The surface covered by this minibinder belongs to an EVE domain-containing protein from Serratia. It is a patch of loops and neighbouring strands, where tyrosines and a few aliphatic side chains lie among arginines and lysines. Every structure and binding effect described here was computed, and none was measured.

The target had this sequence: MNKTPFWILLAREGETTDGRYISAEKLIALAENYSCQRYQAIVRAGYDRKEYLVNLGNVIEVKSEVENDNVCLYALIEPNELWFNYRSRDYLERIQIFPAIEFVEESNALGKKRVDSSVVGVTLTDKPVIKNLQPLNKFMLME

The 64-residue binder started out as: DNLYIYQVEFLLEKVAEDLTPEDIKALRKYSEELQKSDDQEESKRIFERFEKELRARVDRNRGQ

Backbone model:
Amino acid sequence: MNKTPFWILLAREGETTDGRYISAEKLIALAENYSCQRYQAIVRAGYDRKEYLVNLGNVIEVKSEVENDNVCLYALIEPNELWFNYRSRDYLERIQIFPAIEFVEESNALGKKRVDSSVVGVTLTDKPVIKNLQPLNKFMLME
Amino acid sequence: DNLYIYQVEFLLEKVAEDLTPEDIKALRKYSEELQKSDDQEESKRIFERFEKELRARVDRNRGQ
Repeated sequence: MNKTPFWILLAREGETTDGRYISAEKLIALAENYSCQRYQAIVRAGYDRKEYLVNLGNVIEVKSEVENDNVCLYALIEPNELWFNYRSRDYLERIQIFPAIEFVEESNALGKKRVDSSVVGVTLTDKPVIKNLQPLNKFMLME
Repeated sequence: DNLYIYQVEFLLEKVAEDLTPEDIKALRKYSEELQKSDDQEESKRIFERFEKELRARVDRNRGQ
């Protein structure tokens, strides 16, 4: 049984903690190119092999907005039951959980053809590389 | 244009340690099915079957 969707702050324009840079143009393109009817991205519980195959919900929509002269990317998440039950309350009190965007440059996987960048997933993490995201913990507690 | 093909290959690489060579060969048939598909809903259904079989093989191998 899926619950009411909610928006999360998925990414922000700027330098990452590992020294890369996320451009406004990239975020705008990711928002413009995403359609769950073309490809249904999901939320994965974590990067560990046991967690990565765990599906916590669907990415229904991706949009960009300008906030304080910065481009931000938001995702509309449709959680499933496991979203609310995967992590214990004790875990969520000790560990802050953040989203990590996953996307591909389609040109790289299709040879020389230049295709648009696309969101392919969101993975939950306690060590985000994009700065100034909001923790998701309040969304993971029982409604 | 068919992002599900990318995801099949990515997932196979991600959990390769939990798969035998025979598992990988069997699971790669889904890439072939996806290459022939030009319908987005068909591609989604093919990918859902892939994910279910992938999880089953991974779980079986971890339990053994």

In the starting model, the binder's first helix laid Leu3, Tyr4 and Gln7 against target Tyr39, then Phe10, Leu11 and Lys14 against target Tyr52. In the following loop, Glu17 and Asp18 paired with target Arg49, and the third helix added further contacts. Each mutant was compared with its parent, the best design up to that point.

Once Lys14→His + Glu17→Arg + Lys44→Gly + Glu51→Asn was in the sequence, predicted affinity was far lower. The parent's Glu17 and Glu51 had formed salt bridges with target Arg49 and Arg44, respectively. The mutant could not be placed reliably, but removing both acids and putting a positive charge near target Arg49 plausibly hurt.

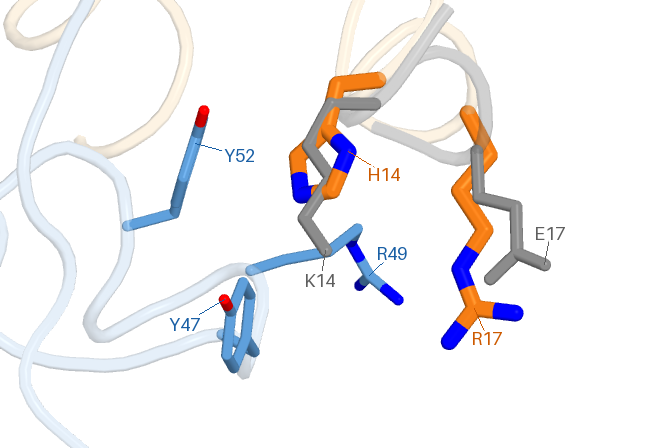
Lys14→His and Glu17→Arg beside target Tyr47, Arg49 and Tyr52, with old side chains gray, new ones orange and target residues blue. Only one of the repeated predictions is pictured each time, with dashes for its possible hydrogen bonds; the discussion ignores those that don't recur across predictions.

Scoring Glu17→Gly + Gln40→Glu + Lys44→Gly suggested poorer predicted binding. In the third helix, Glu40 still lay against target Arg38 and also reached target Gln37, but neither glycine kept a lasting contact. The lost salt bridge to target Arg49 was one likely cost, and glycine at binder position 44 may also have loosened the helix.

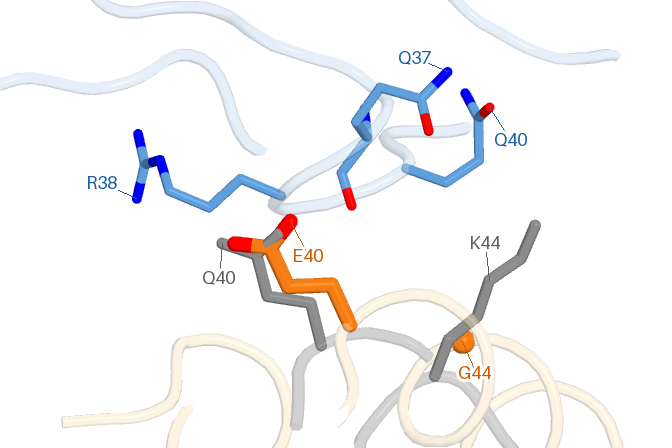
Gln40→Glu and Lys44→Gly with target Gln37, Arg38 and Gln40.

The status of Leu11→Gln + Glu51→Asp was diminished predicted affinity. Leu11 had rested on target Tyr52, whereas glutamine only grazed that area. Aspartate kept the charge at binder position 51 but, being a carbon shorter, apparently could not reach target Arg44. Binder Gln7 also lost touch with target Val120.

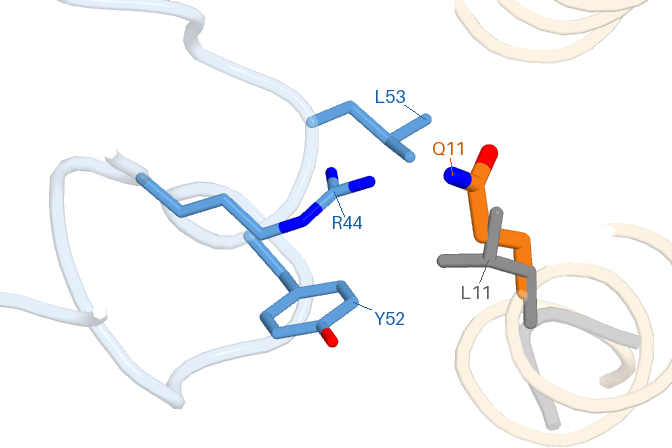
Leu11→Gln with target Arg44, Tyr52 and Leu53.

What happened to predicted binding with Asn2→Ala + Lys14→Arg was that it stayed about level, so the parent was kept. Arginine did what lysine had done, lying along target Tyr52 and hydrogen bonding to the backbone of target Tyr47. Ala2 now met target Lys113, and binder Asp1 paired with target Arg38, without evident benefit.

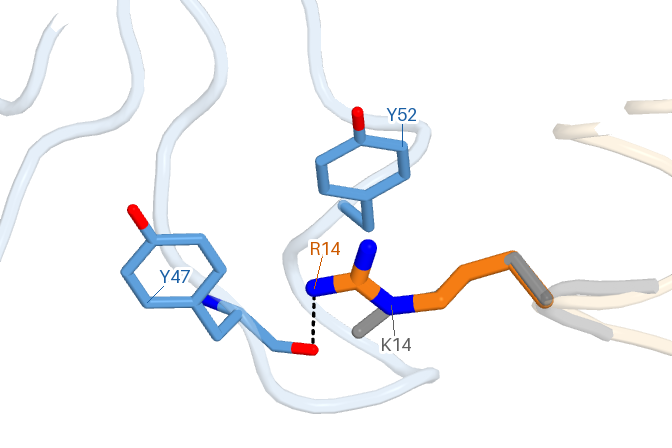
Lys14→Arg with target Tyr47 and Tyr52.

With Phe10→Leu + Leu11→Lys + Lys44→Glu in place, the binder was predicted to underperform the parent. Leu10 still touched target Tyr52, but Lys11 leaned on target Leu53 instead. Despite new contacts elsewhere, binder Tyr4 lost its hydrogen bond to the backbone of target Gln40, and binder Glu51 its salt bridge to target Arg44. A lysine near that arginine may have been unwelcome.

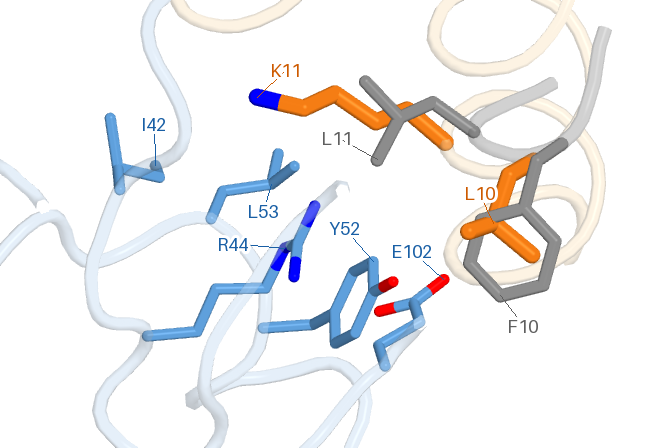
Leu11→Lys and Phe10→Leu with target Ile42, Arg44, Tyr52, Leu53 and Glu102.

Binding-wise, the Tyr6→Met + Asp18→Tyr mutant was predicted to be essentially unchanged, and it was not carried forward. Met6 found a hydrophobic partner in target Val104, while Tyr18 lay against target Arg49 where aspartate had made a salt bridge. Hydrogen bonds from binder Gln7, Lys14 and Arg62 disappeared, so new packing may have offset lost polar contacts.

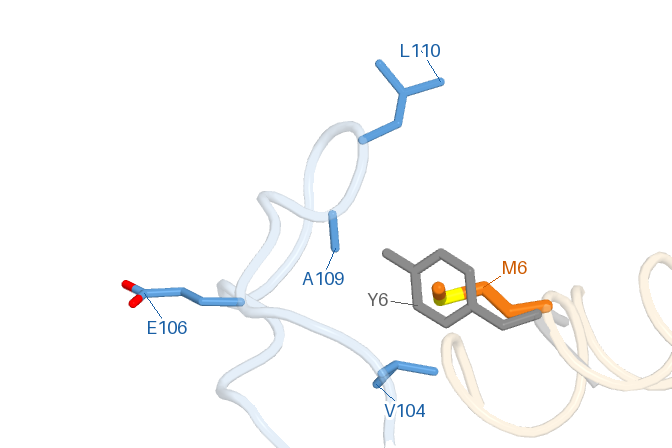
Tyr6→Met with target Val104, Glu106, Ala109 and Leu110.

Once Val15→Tyr + Asp18→Lys was introduced, expected affinity fell sharply. Val15 had sat against target Leu53, and Asp18 had paired with target Arg49. No trustworthy complex emerged, so we can only infer that tyrosine crowded a small site, that lysine repelled the arginine, or both.

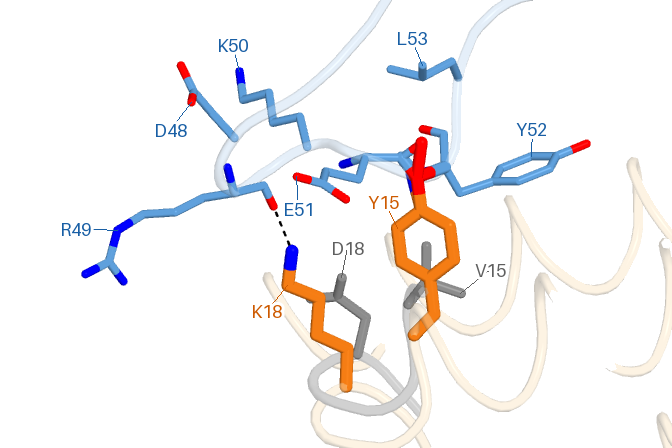
Val15→Tyr and Asp18→Lys beside the target stretch from Asp48 to Leu53.

Scoring Glu17→Tyr + Gln40→Arg + Lys44→Ile pointed to much poorer predicted binding. These substitutions removed an acidic partner of target Arg49 and put an arginine where the binder had touched target Arg38. Both would be awkward on a basic surface, although the mutant's position was too uncertain to confirm either effect.

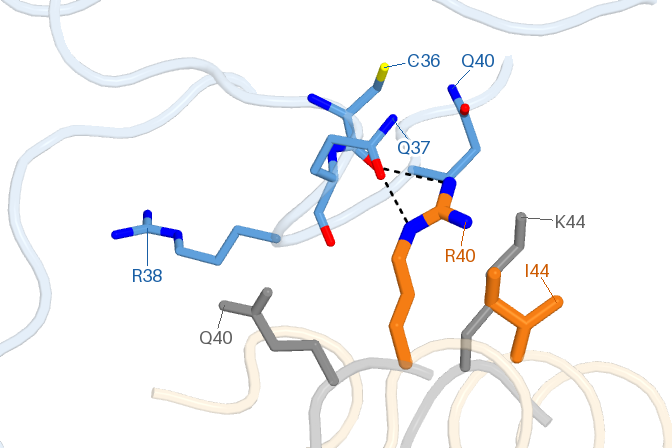
Gln40→Arg and Lys44→Ile with target Cys36, Gln37, Arg38 and Gln40.

For Gln7→Phe + Asp18→Tyr + Glu51→Ala + Arg62→Tyr, the verdict was greatly diminished predicted affinity. Gln7 had fitted against target Tyr39 and Val120, hydrogen bonding to the tyrosine, which a bulky phenylalanine side chain could not do. Acids facing target Arg49 and Arg44 went too. Without a dependable model of the complex, the blame could not be divided.

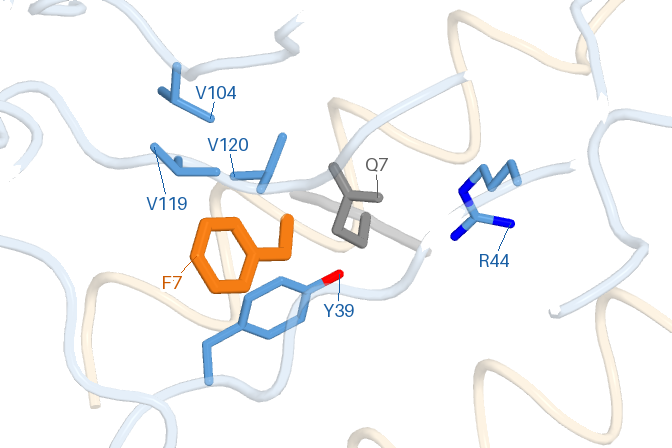
Gln7→Phe with target Tyr39, Arg44, Val104, Val119 and Val120.

What happened with Asn2→Ala + Phe10→His + Lys14→Arg + Arg62→Leu was that predicted binding went up, and this mutant became the parent. His10 kept a ring beside target Tyr52 and hydrogen bonded to it. Leu62 stayed against target Lys50, giving up a hydrogen bond to the backbone of target Arg49 but removing a like charge from its neighbourhood. Ala2 and Arg14 together had earlier made little difference, which suggested that His10, Leu62 or the combination mattered.

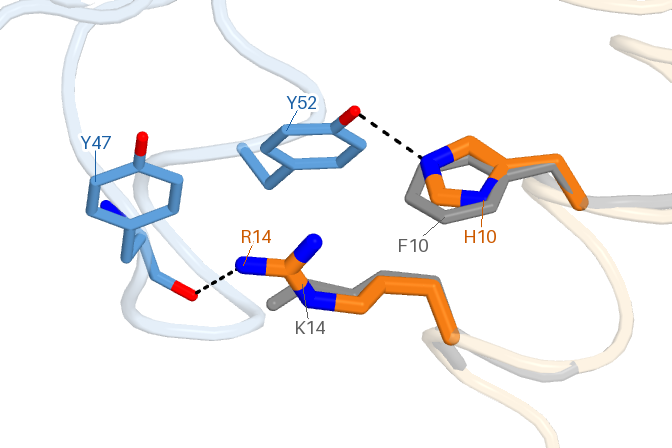
Lys14→Arg and Phe10→His with target Tyr47 and Tyr52.

With Leu3→Ser + Asp18→Glu + Gln40→Lys in place, the binder was predicted to fall far short of its new parent. Leu3 had nestled among target Tyr39, Val115 and Ser118, a space that small, polar serine would fill poorly. Lys40 brought positive charge toward target Arg38, and Glu18 lengthened a partner of target Arg49. These remained suspicions, since no convincing binding arrangement was found.

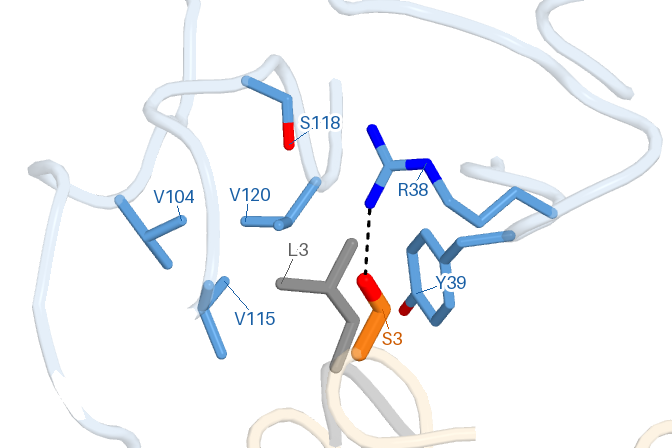
Leu3→Ser with target Arg38, Tyr39, Val104, Val115, Ser118 and Val120.

In predicted binding, the Leu11→Lys + Leu54→Pro mutant was severely impaired. The parent's leucines had touched target Tyr52 and Leu53, respectively, and the mutant could not be positioned with confidence. Proline lacks the backbone amide hydrogen that a helix relies on and may have disrupted the third helix, while lysine again put positive charge near target Arg44.

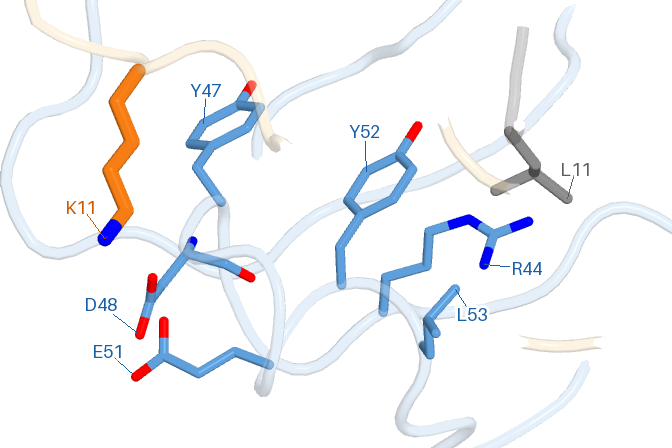
Leu11→Lys, laid onto the parent's pose, with target Arg44, Tyr47, Asp48, Glu51, Tyr52 and Leu53.

Once Val15→Gly + Asp18→Phe was in the sequence, computed affinity was much lower. Glycine lost valine's contacts with target Arg49 and Leu53, and phenylalanine touched that arginine without a salt bridge. An aromatic residue at binder position 18 had been tolerated in one earlier mutant, so losing Val15 was the likelier culprit, though it was not tested alone.

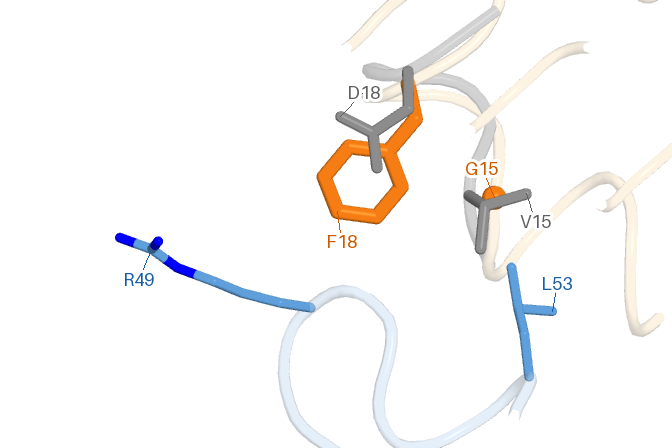
Asp18→Phe and Val15→Gly with target Arg49 and Leu53.

Scoring Glu17→Ile + Lys44→Leu + Leu62→Phe suggested weaker predicted binding. Leu44 and Phe62 kept the existing contacts with target Gln40 and Lys50, and binder Arg55 gained a hydrogen bond to the backbone of target Leu53. The clearest loss was at Ile17, which could lean on target Arg49 but could not answer its charge.

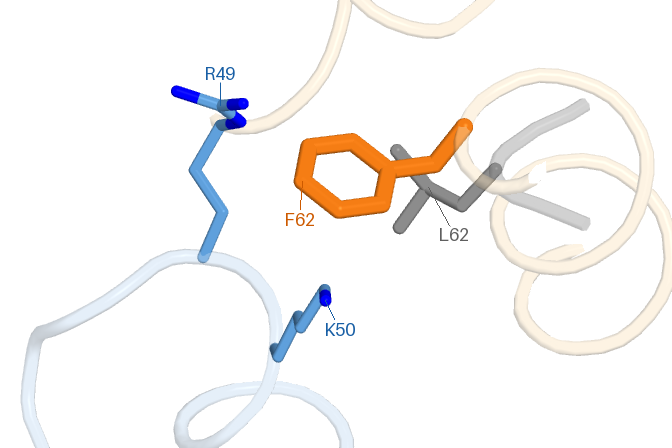
Leu62→Phe with target Arg49 and Lys50.

The status of Asp1→Ser + Leu11→Asp was improved predicted affinity, and both substitutions were carried forward. Asp11 exchanged leucine's contact with target Tyr52 for a salt bridge to target Arg44. That pairing plausibly outweighed the loss of Asp1's salt bridge to target Lys113 and of Gln7's contact with target Val120. It would also fit the poorer showing of mutants with glutamine or lysine at position 11, neither of which offered a negative charge.

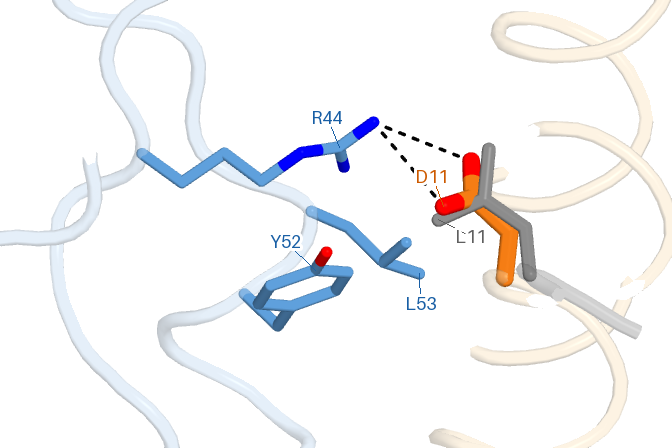
Leu11→Asp with target Arg44, Tyr52 and Leu53.

What happened to modelled binding with Tyr6→Val + Arg14→Phe + Glu51→Gln was that it rose, making this the parent. Phe14 kept arginine's contacts with target Tyr47 and Tyr52 and added target Arg49, which may prefer an aromatic neighbour to another cation. Val6 gave up most of tyrosine's packing, while binder Gln7 regained target Val120. Gln51 lost the salt bridge to target Arg44, perhaps affordably now that binder Asp11 supplied one.

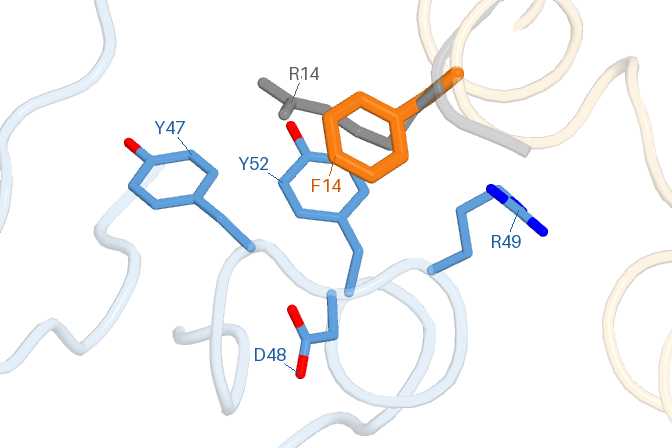
Arg14→Phe with target Tyr47, Asp48, Arg49 and Tyr52.

With Gln7→Leu + Asp11→Asn + Gln40→Leu + Leu62→Gln in place, the binder was predicted to underperform the parent badly. It also sat differently on the target. Leu7 had left target Tyr39 and Val120 and only brushed target Ile101, Asn11 met target Tyr47, and Leu40 met target Glu106. Losing both the charge pairing with target Arg44 and the fit of Gln7 may have let it shift.

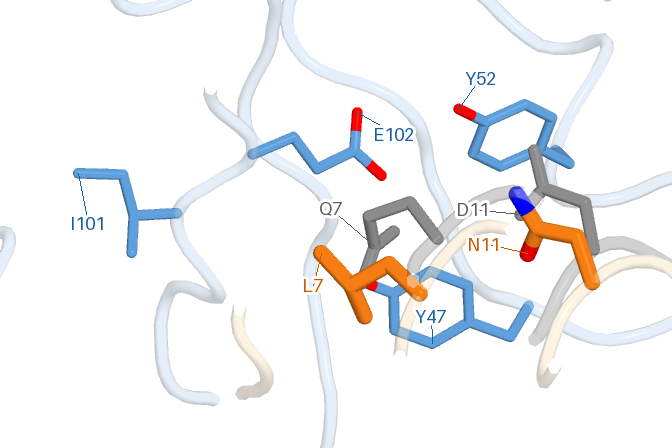
Gln7→Leu and Asp11→Asn, with the parent laid onto the new pose, beside target Tyr47, Tyr52, Ile101 and Glu102.

The best design overall therefore carried Asp1→Ser + Asn2→Ala + Tyr6→Val + Phe10→His + Leu11→Asp + Lys14→Phe + Glu51→Gln + Arg62→Leu. It was predicted to bind far better than the starting design, and its interface was modelled with confidence.

Its sequence was: SALYIVQVEHDLEFVAEDLTPEDIKALRKYSEELQKSDDQEESKRIFERFQKELRARVDRNLGQ

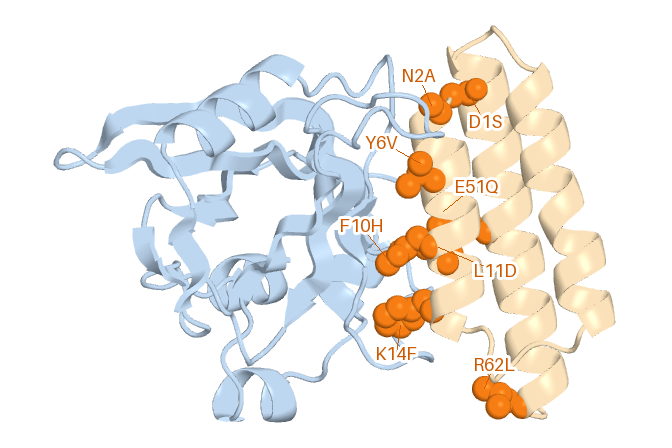
The whole final complex, with the target pale blue, the binder pale orange and side chains that differ from the start as orange spheres.

So what did this target want? Substitutions always came in groups, so preferences at single positions are inferences. Along the binder's first helix, the predictions favored Leu3, Tyr4 and Gln7 around target Tyr39, a hydrogen-bonding ring at position 10 for target Tyr52, and an acid at 11 for target Arg44. They favored an aromatic ring at 14 among target Tyr47, Arg49 and Tyr52, a compact hydrophobic residue at 15 for target Leu53, and acids at 17 and 18 for target Arg49. From the third helix, they favored nonpolar Leu54 and Val58 against target Leu53, and an uncharged leucine at 62 beside target Lys50.

The predictions went against mutants with positive charge at binder positions 11, 17, 18 or 40, with glycine or proline in the helices, or with a hydrophobic replacement for Gln7. Every mutant that gave up Glu17 or left target Arg44 without an acidic partner was predicted to bind less well.